Binder variants against NADPH-dependent preQ0 reductase

The target is NADPH-dependent preQ0 reductase from Enterobacteriaceae.

Target sequence: MKLFINDLTVMDFSFLDAESGLIGDSLIVDIILEGDLNAESMVMDFSHAKKSIKHEIDKLADHVLIVPEQNSHIIVSHAGTTTEVAMLRKNGETQCFISGPQESFWLVQTDNINSRCLESQIEKHLLACLPQGVKDITITLRPESINGDSYHYSHGLKKHRGNCQRIAHGASLCDQNFCGW

Starting minibinder sequence: MSKSMLMLKSAVEFALETTYEDGQTFGVIFGGLEVVIRGKHPQTKELEVIIENATPEERALIERSHEDFKRRN

The predicted pose of the binder on its target:
């Protein structure tokens, strides 16, 4: 049996794009859970799983910068408890430099940050901490409904609520959010 | 009632309750069956239940669960 939930939460995050620099974005989180729903313990496990998934996603993205550590124009170094991130122009000059505590960064083993890589990372993290009754999880990150200029389109049945003035280019449904760096 | 039908009933009842409380769209997929439960009206908390590829037994179970839920709420 599979259960799905649309609009579980909105993931607000910031990431480094080697071409565009520091970008804020907001993506709607939809989930599919596959498991064995036999007996009363299964129903309680599913409710606990829903709460845990929301909590873990919020914790992963909360006030961190997502860094594509394998990008050739992004240099990550550690000085004691401080993590330093330099983004280079094609000519080798530093375009931007960011320094902060290690916990301010989410270093992802990829060359580009995109929804597919984040979905995979979140799925792996969640599957390791979900109850045994949950056999598989699928995460879909999709743009919000447009409320202005946007890069992203929503194809879902989502109603748009709250502030959406920071929608990414080229889509009809997206909320782009910049965290304070 | 079969074990599979009890599982379907439990999942649909959970989906009705969760959608009513949280306003999210919730779905149950069971074999070829798909049930989608979502808010129909933001102020009244009225629910829409969409049933696809149901057997007559599955449809009757889901419709009864929905009617029972409406009576309680």
């Amino acid at each position: 049996m599979k259960l799905f939930i649309n609009d579980l939460t909105v993931m607000d995050f910031s990431f480094l794009d080697a071409e565009s620099g520091l970008i804020g974005d907001s993506l709607i989180v939809d989930i599919i859970l596959e498991g064995d729903l036999n007996a009363e313990s299964m129903v309680m496990d599913f409710s606990h799983a829903k709460k845990s998934i929301k909590h873990e996603i919020d914790k992963l993205a909360d006030h961190v910068l997502i860094v594509p550590e394998q990008n050739s124009h992004i240099i990550v170094s550690h000085a004691g408890t401080t993590t330093e991130v330099a983004m280079l122009r094609k000519n080798g000059e530093t375009q931007c430099f960011i320094s902060g505590p290690q916990e301010s960064f989410w270093l992802v083993q990829t060359d580009n940050i995109n929804s597919r890589c984040l979905e995979s990372q979140i799925e792996k993290h969640l599957l390791a901490c979900l109850p045994q009754g949950v056999k598989d999880i699928t995460i879909t990150l999709r743009p919000e409904s447009i409320n202005g200029d946007s890069y992203h389109y929503s194809h879902g049945l989502k109603k748009h609520r709250g502030n959406c003035q920071r929608i990414a280019h080229g889509a009809s449904l997206c909320d782009q959010n910049f965290c304070g760096w | 009632m079969s074990k599979s039908m009890l599982m379907l009933k439990s999942a649909v009842e959970f989906a009705l309750e969760t959608t009513y409380e949280d306003g999210q769209t919730f779905g149950v997929i069971f074999g070829g069956l798909e049930v989608v439960i979502r808010g129909k009206h933001p102020q009244t908390k009225e629910l829409e239940v969409i049933i696809e590829n149901a057997t007559p037994e599955e449809r009757a179970l889901i419709e009864r669960s929905h009617e029972d839920f409406k009576r309680r709420n």

All structures and effects on binding described here are computed, not measured.

Step 1 combines p.Gly27Phe, p.Val28Phe and p.Ile29Lys in the binder's first strand. Versus the starting design, this variant is predicted to be much the weaker binder. Originally, binder Gly27 and Ile29 form backbone hydrogen bonds with target Phe4 and Lys2, respectively, while binder Val28 rests on target Met1 and Leu3. The variant cannot be placed reliably. Bulkier side chains may disturb the strand pairing, and the start remains the current lead.

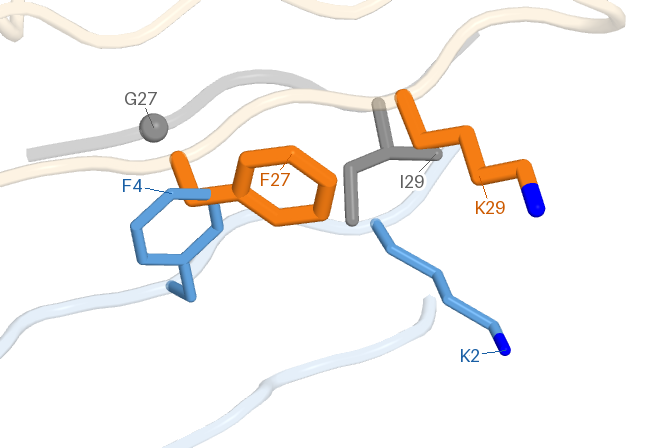
Binder p.Gly27Phe and p.Ile29Lys overlaid on the earlier pose near target Lys2 and Phe4, with old side chains gray, new ones orange and target residues blue. Each close-up shows one of several predicted models, with close polar atoms joined by dashes; only those that persist from model to model count as bonds in the text.

Step 2, p.Lys3His in the binder's first helix, is predicted to be affinity-neutral and is not kept. The lysine only grazes target Asn38 and the histidine finds no lasting partner, so little seems to be at stake.

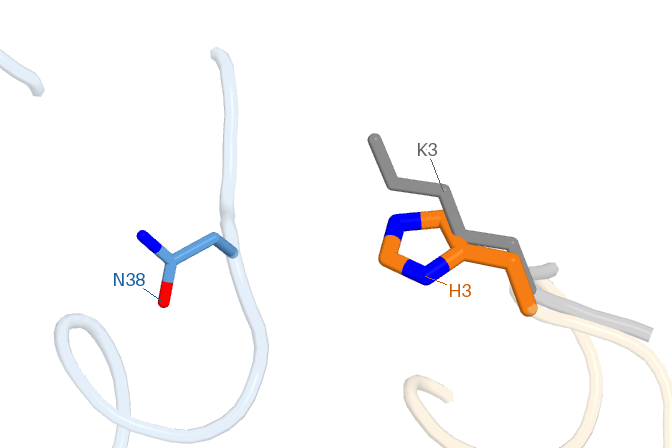
Binder p.Lys3His near target Asn38.

In step 3, the p.Phe30Asp variant shows better predicted binding and becomes the current lead. Both side chains lie against target Met1 from the binder's first strand, and binder Ala11 loses its contact with that methionine. Aspartate might suit a partly exposed site, but the contacts do not explain the gain.

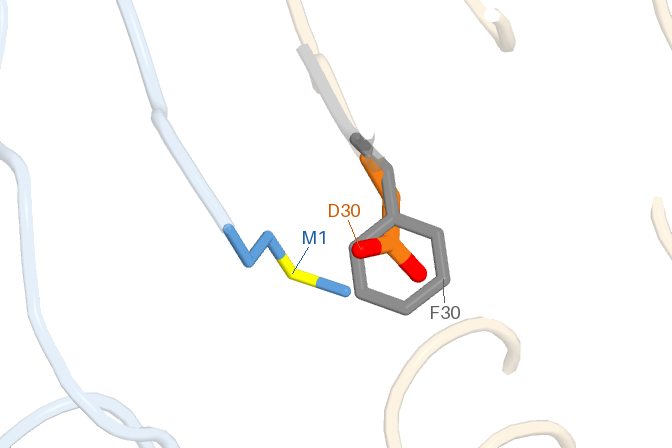
Binder p.Phe30Asp beside target Met1.

Step 4 joins p.Met7Trp, p.Asp22Tyr and p.Gln24Met, a set that seems to hurt predicted binding badly and is dropped. In the current lead, binder Met7 leans on target Leu37, and binder Asp22 forms a salt bridge with target Lys50. Gln24, in a binder loop, hydrogen-bonds to that lysine and to the backbone of target Asp7 and Leu8. No dependable pose emerges for the variant. Tyrosine lacks the charge and methionine the amide for these polar links, a plausible cause, though the large tryptophan may contribute.

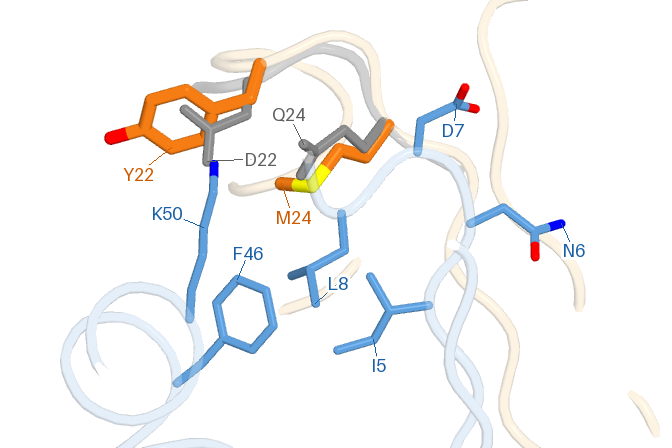
Binder p.Gln24Met and p.Asp22Tyr with target residues including Ile5, Asp7, Leu8 and Lys50.

Step 5 applies p.Lys3Arg, p.Met7His and p.Ser10Asn to the first helix, yielding a looser binder in the model, and the current lead stands. Binder residue 7 leaves target Leu37 for Asn38 and Ala39, hydrogen-bonding to the latter's backbone. Binder Asn10 skims target Ala39 and Val43, binder Arg3 stays unengaged, and binder Ala11 regains target Met1. The new contacts may be a poor trade for hydrophobic packing on the leucine, although no mutation is isolated.

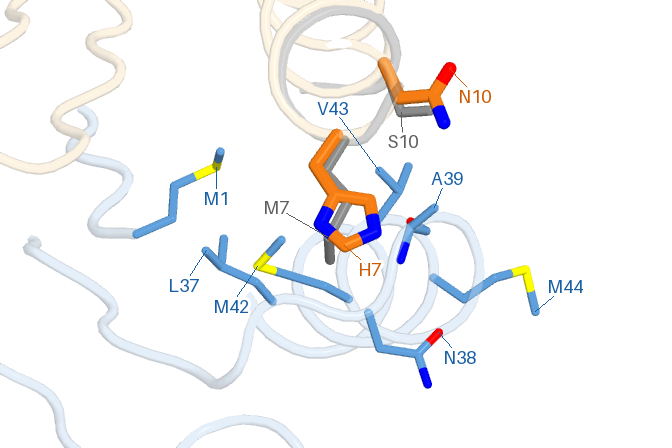
Binder p.Met7His and p.Ser10Asn with target residues including Leu37, Asn38, Ala39 and Val43.

Step 6 brings p.Ser4Arg, p.Phe26Met and p.Gly39Arg. The variant's computed affinity is higher than that of the current lead, so all three are carried forward with p.Phe30Asp. Flexible binder Met26 covers target Leu3 and Ile5, as the phenylalanine does. Binder Arg4 brushes target Met1, and Arg39, in the binder's second strand, has no regular target partner. Elsewhere, target Leu3 exchanges binder Val28 for Phe14, and binder Asp30 gains a hydrogen bond to the backbone of target Met1. This repacking may help, but the credit cannot be divided among the mutations.

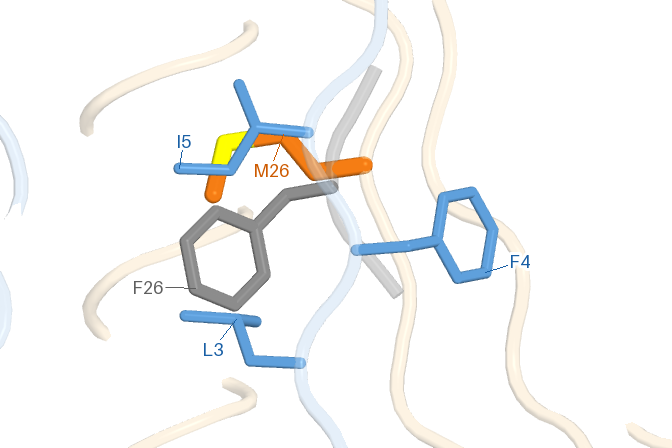
Binder p.Phe26Met beside target Leu3, Phe4 and Ile5.

Step 7 makes p.Met26Ile, p.Val28Ile and p.Asp30Trp. Versus the current lead, the variant is expected to be an equally good binder, and it is not adopted. Both isoleucines keep their predecessors' hydrophobic partners. Binder Trp30 loses the hydrogen bond to target Met1 but still lies against it and reaches target Leu37. Binder Ala11 and Phe14 gain packing, while binder Val36 leaves target Phe4. Gains and losses may cancel.

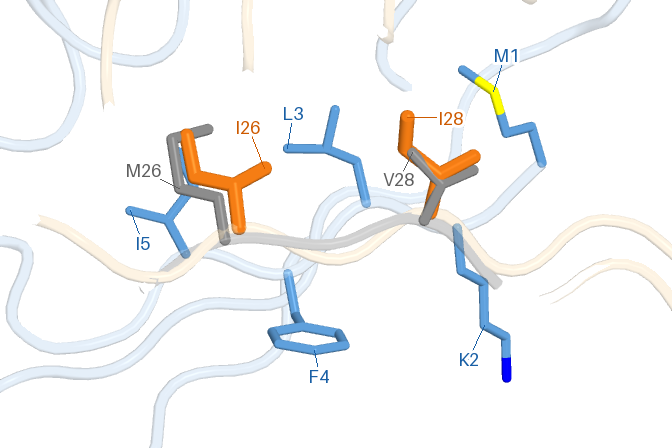
Binder p.Met26Ile and p.Val28Ile along target Met1 to Ile5.

Step 8, p.Lys3Pro, is modelled as affinity-neutral and set aside. Neither residue holds on to the target, and binder Val36 again parts from target Phe4. Proline is probably tolerated because it sits so near the start of the helix.

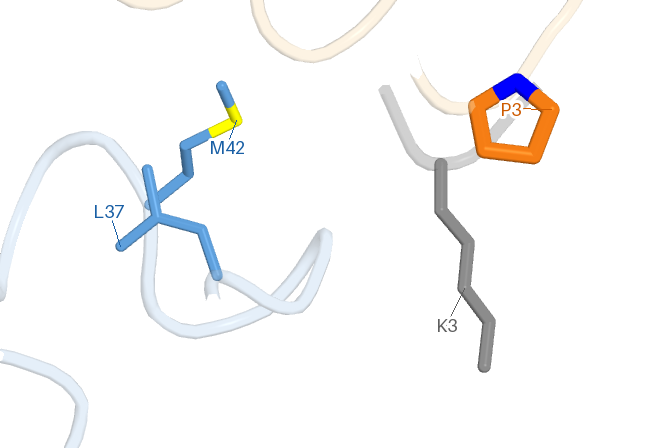
Binder p.Lys3Pro near target Leu37 and Met42.

In step 9, the p.Val35Ser variant shows far poorer predicted binding and is discarded. Either residue, in the binder's second strand, only grazes target Phe4. Yet binder Asp22 loses its salt bridge, Gln24 its packing on target Ile5, and Asp30 its hydrogen bond, while binder Ile29 and Glu34 pick up target Ile32 and Phe4, respectively. Valine favors strands and may brace the fold that positions the interface.

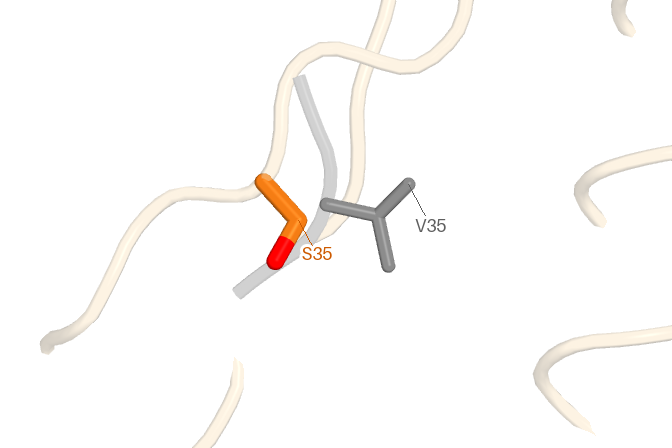
Binder p.Val35Ser, with no target residue near enough to draw.

Step 10 groups p.Lys3Gln, p.Leu8Met and p.Asp22Leu, which together seem to hurt modelled binding severely and are not kept. The binder adopts a different pose, in which none of these helix residues steadily engages the target. Leucine cannot replace the salt bridge to target Lys50. That is the likeliest cause, since binder positions 3 and 8 have little or no target contact beforehand, but it is not tested alone.

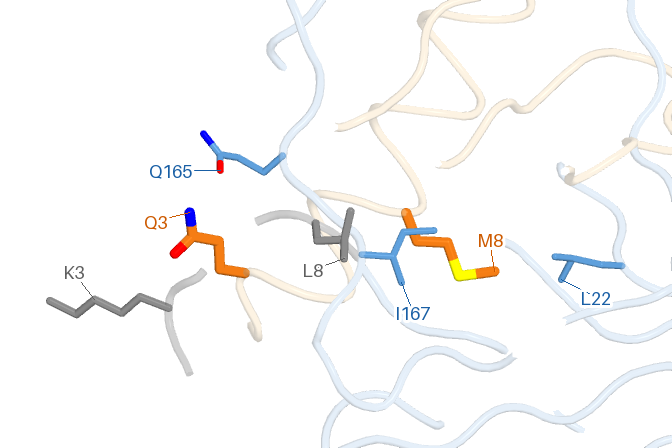
Binder p.Leu8Met and p.Lys3Gln near target Leu22, Gln165 and Ile167, with the old binder overlaid on the new pose.

Step 11 applies p.Ile29Trp and yields a binder predicted to match the current lead, which stays. Tryptophan keeps the backbone bond to target Lys2 and the packing on target Phe4, and adds packing on target Lys2 and Ile32. The preserved strand pairing may matter more than the extra surface.

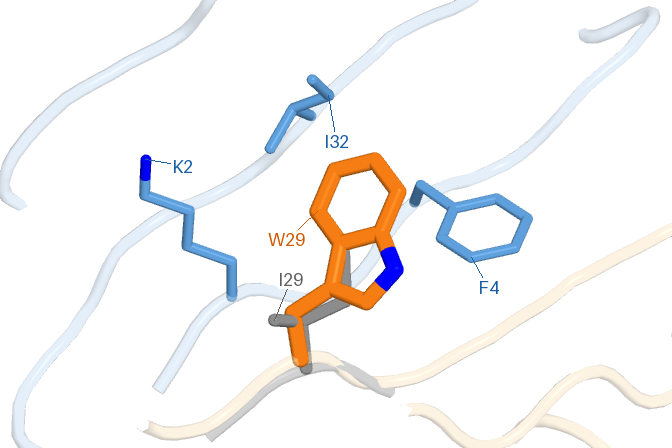
Binder p.Ile29Trp with target Lys2, Phe4 and Ile32.

Step 12 introduces p.Arg4Met, p.Val28Arg and p.Val36Arg. Predicted affinity is far lower than that of the current lead, and the set is dropped. Beforehand, binder Val28 and Val36 sit against target Met1 and Phe4, respectively, and binder Arg4 hardly reaches the target. Afterwards, the pose is uncertain. Long, charged arginines probably suit these hydrophobic sites poorly, though their separate effects are unknown.

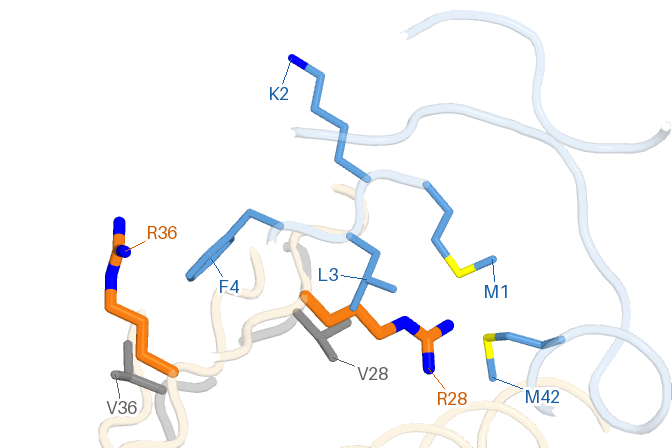
Binder p.Val28Arg and p.Val36Arg with target Met1 to Phe4 and Met42.

Step 13 takes p.Met26Ile alone. The variant is predicted to bind about as well as the current lead, which it does not replace. Isoleucine still covers target Leu3 and Ile5, while binder Phe14 gains target Ile5 and binder Val36 loses target Phe4. Either aliphatic side chain appears to fit this patch.

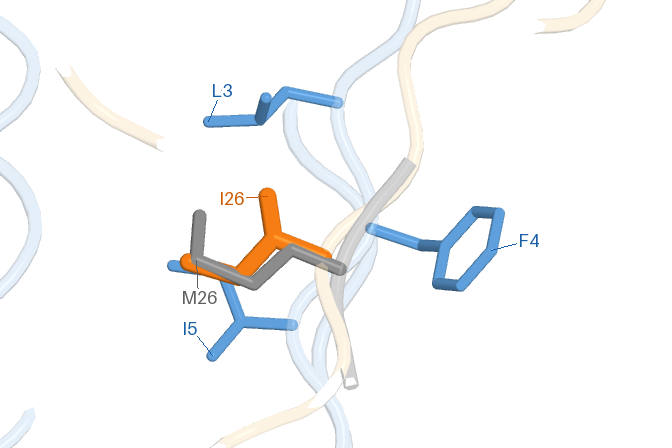
Binder p.Met26Ile beside target Leu3, Phe4 and Ile5.

Step 14, comprising p.Met7Ile, p.Gly27Leu and p.Thr55Ser, is computed to be strongly affinity-reducing and is not kept. Binder residue 7 trades target Leu37 for Ala39 and Met42, and binder loop residue 55 remains unengaged. Binder Leu27 keeps the backbone bond to target Phe4 and now presses against that residue, which binder Ile29 no longer does. Binder Gln24 also loses its packing on target Asp7, and binder Asp30 its hydrogen bond. Crowding along the strand, altered helix packing or both may be responsible.

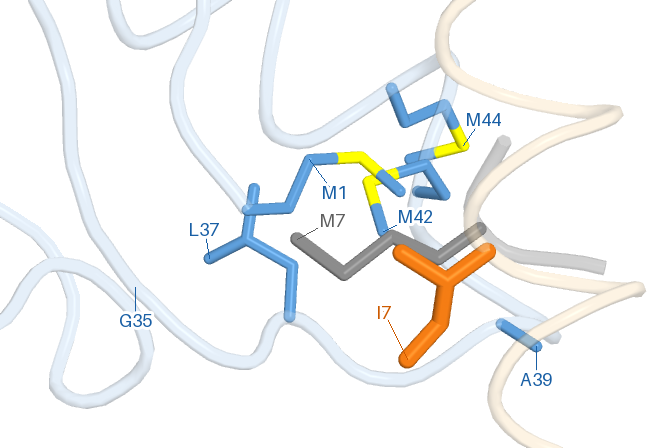
Binder p.Met7Ile with target residues including Met1, Leu37, Ala39 and Met42.

In step 15, the p.Asp30Pro variant shows much poorer predicted binding, leaving the current lead in place. Proline still touches target Met1, but the hydrogen bond is gone. Step 7 loses that bond without a net penalty, so proline's constrained backbone, which suits strands poorly, is the likelier explanation.

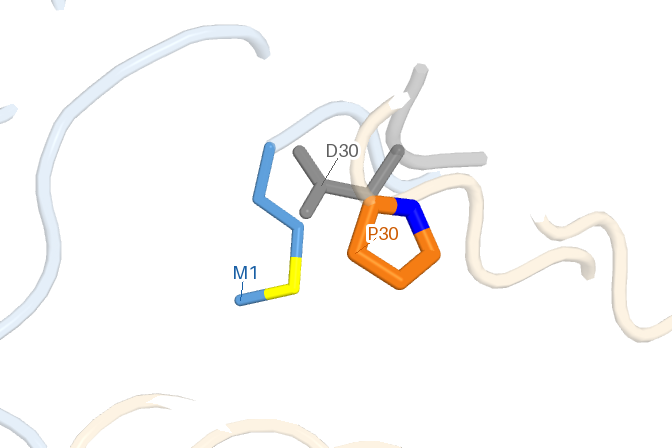
Binder p.Asp30Pro beside target Met1.

Step 16, p.Lys3Met, seems not to matter for predicted binding and is not adopted. Lysine has no stable partner here and methionine merely brushes target Ala39, consistent with a peripheral position.

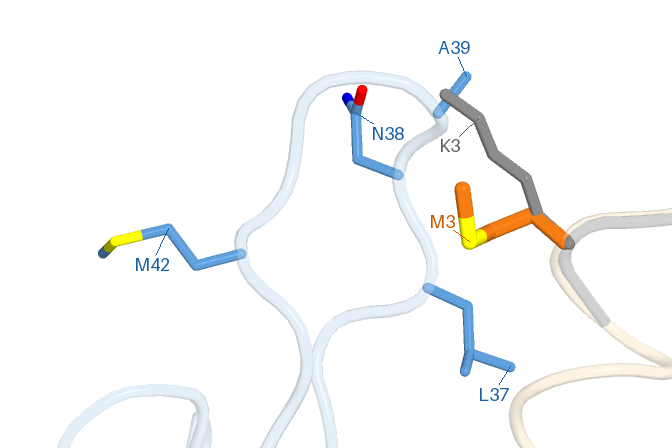
Binder p.Lys3Met near target Leu37, Asn38, Ala39 and Met42.

The best design overall comes from step 6. It carries p.Ser4Arg, p.Phe26Met, p.Phe30Asp and p.Gly39Arg, has a confidently modelled interface, and is predicted to bind far better than the start.

Final sequence: MSKRMLMLKSAVEFALETTYEDGQTMGVIDGGLEVVIRRKHPQTKELEVIIENATPEERALIERSHEDFKRRN

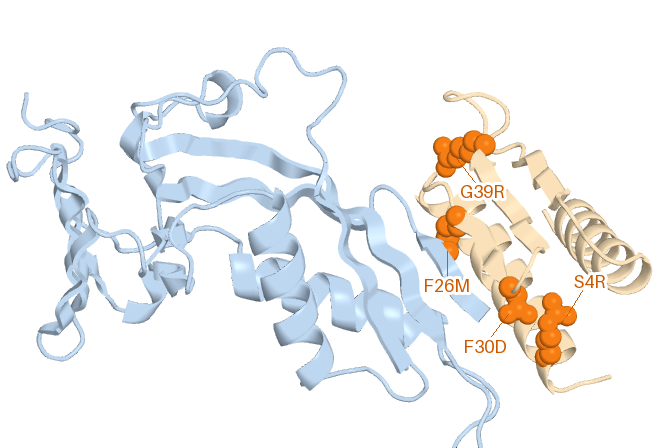
The whole final complex, with the target pale blue, the binder pale orange and side chains that differ from the start as orange spheres.

The predictions favor a binder that pairs its backbone with target Asn6, Phe4 and Lys2 through its own Thr25, Gly27 and Ile29. Hydrophobic binder side chains surround this pairing: methionine or isoleucine at 26 for target Leu3 and Ile5, Val28 for target Met1, and Val36 plus isoleucine or tryptophan at 29 for target Phe4. From the helix, binder Met7 covers target Met1 and Leu37, and binder Ala11 and Phe14 meet target Phe46. The favored polar residues are binder Asp22 and Gln24 around target Lys50 and Asp7, and binder Asp30 beside target Met1.

Binder position 3 tolerates varied residues. The predictions argue against proline at binder position 30 and serine at 35. On the less certain evidence of combined mutations, they also disfavor bulk at 27, arginine at 28 and 36, and replacing binder Met7, Asp22 or Gln24.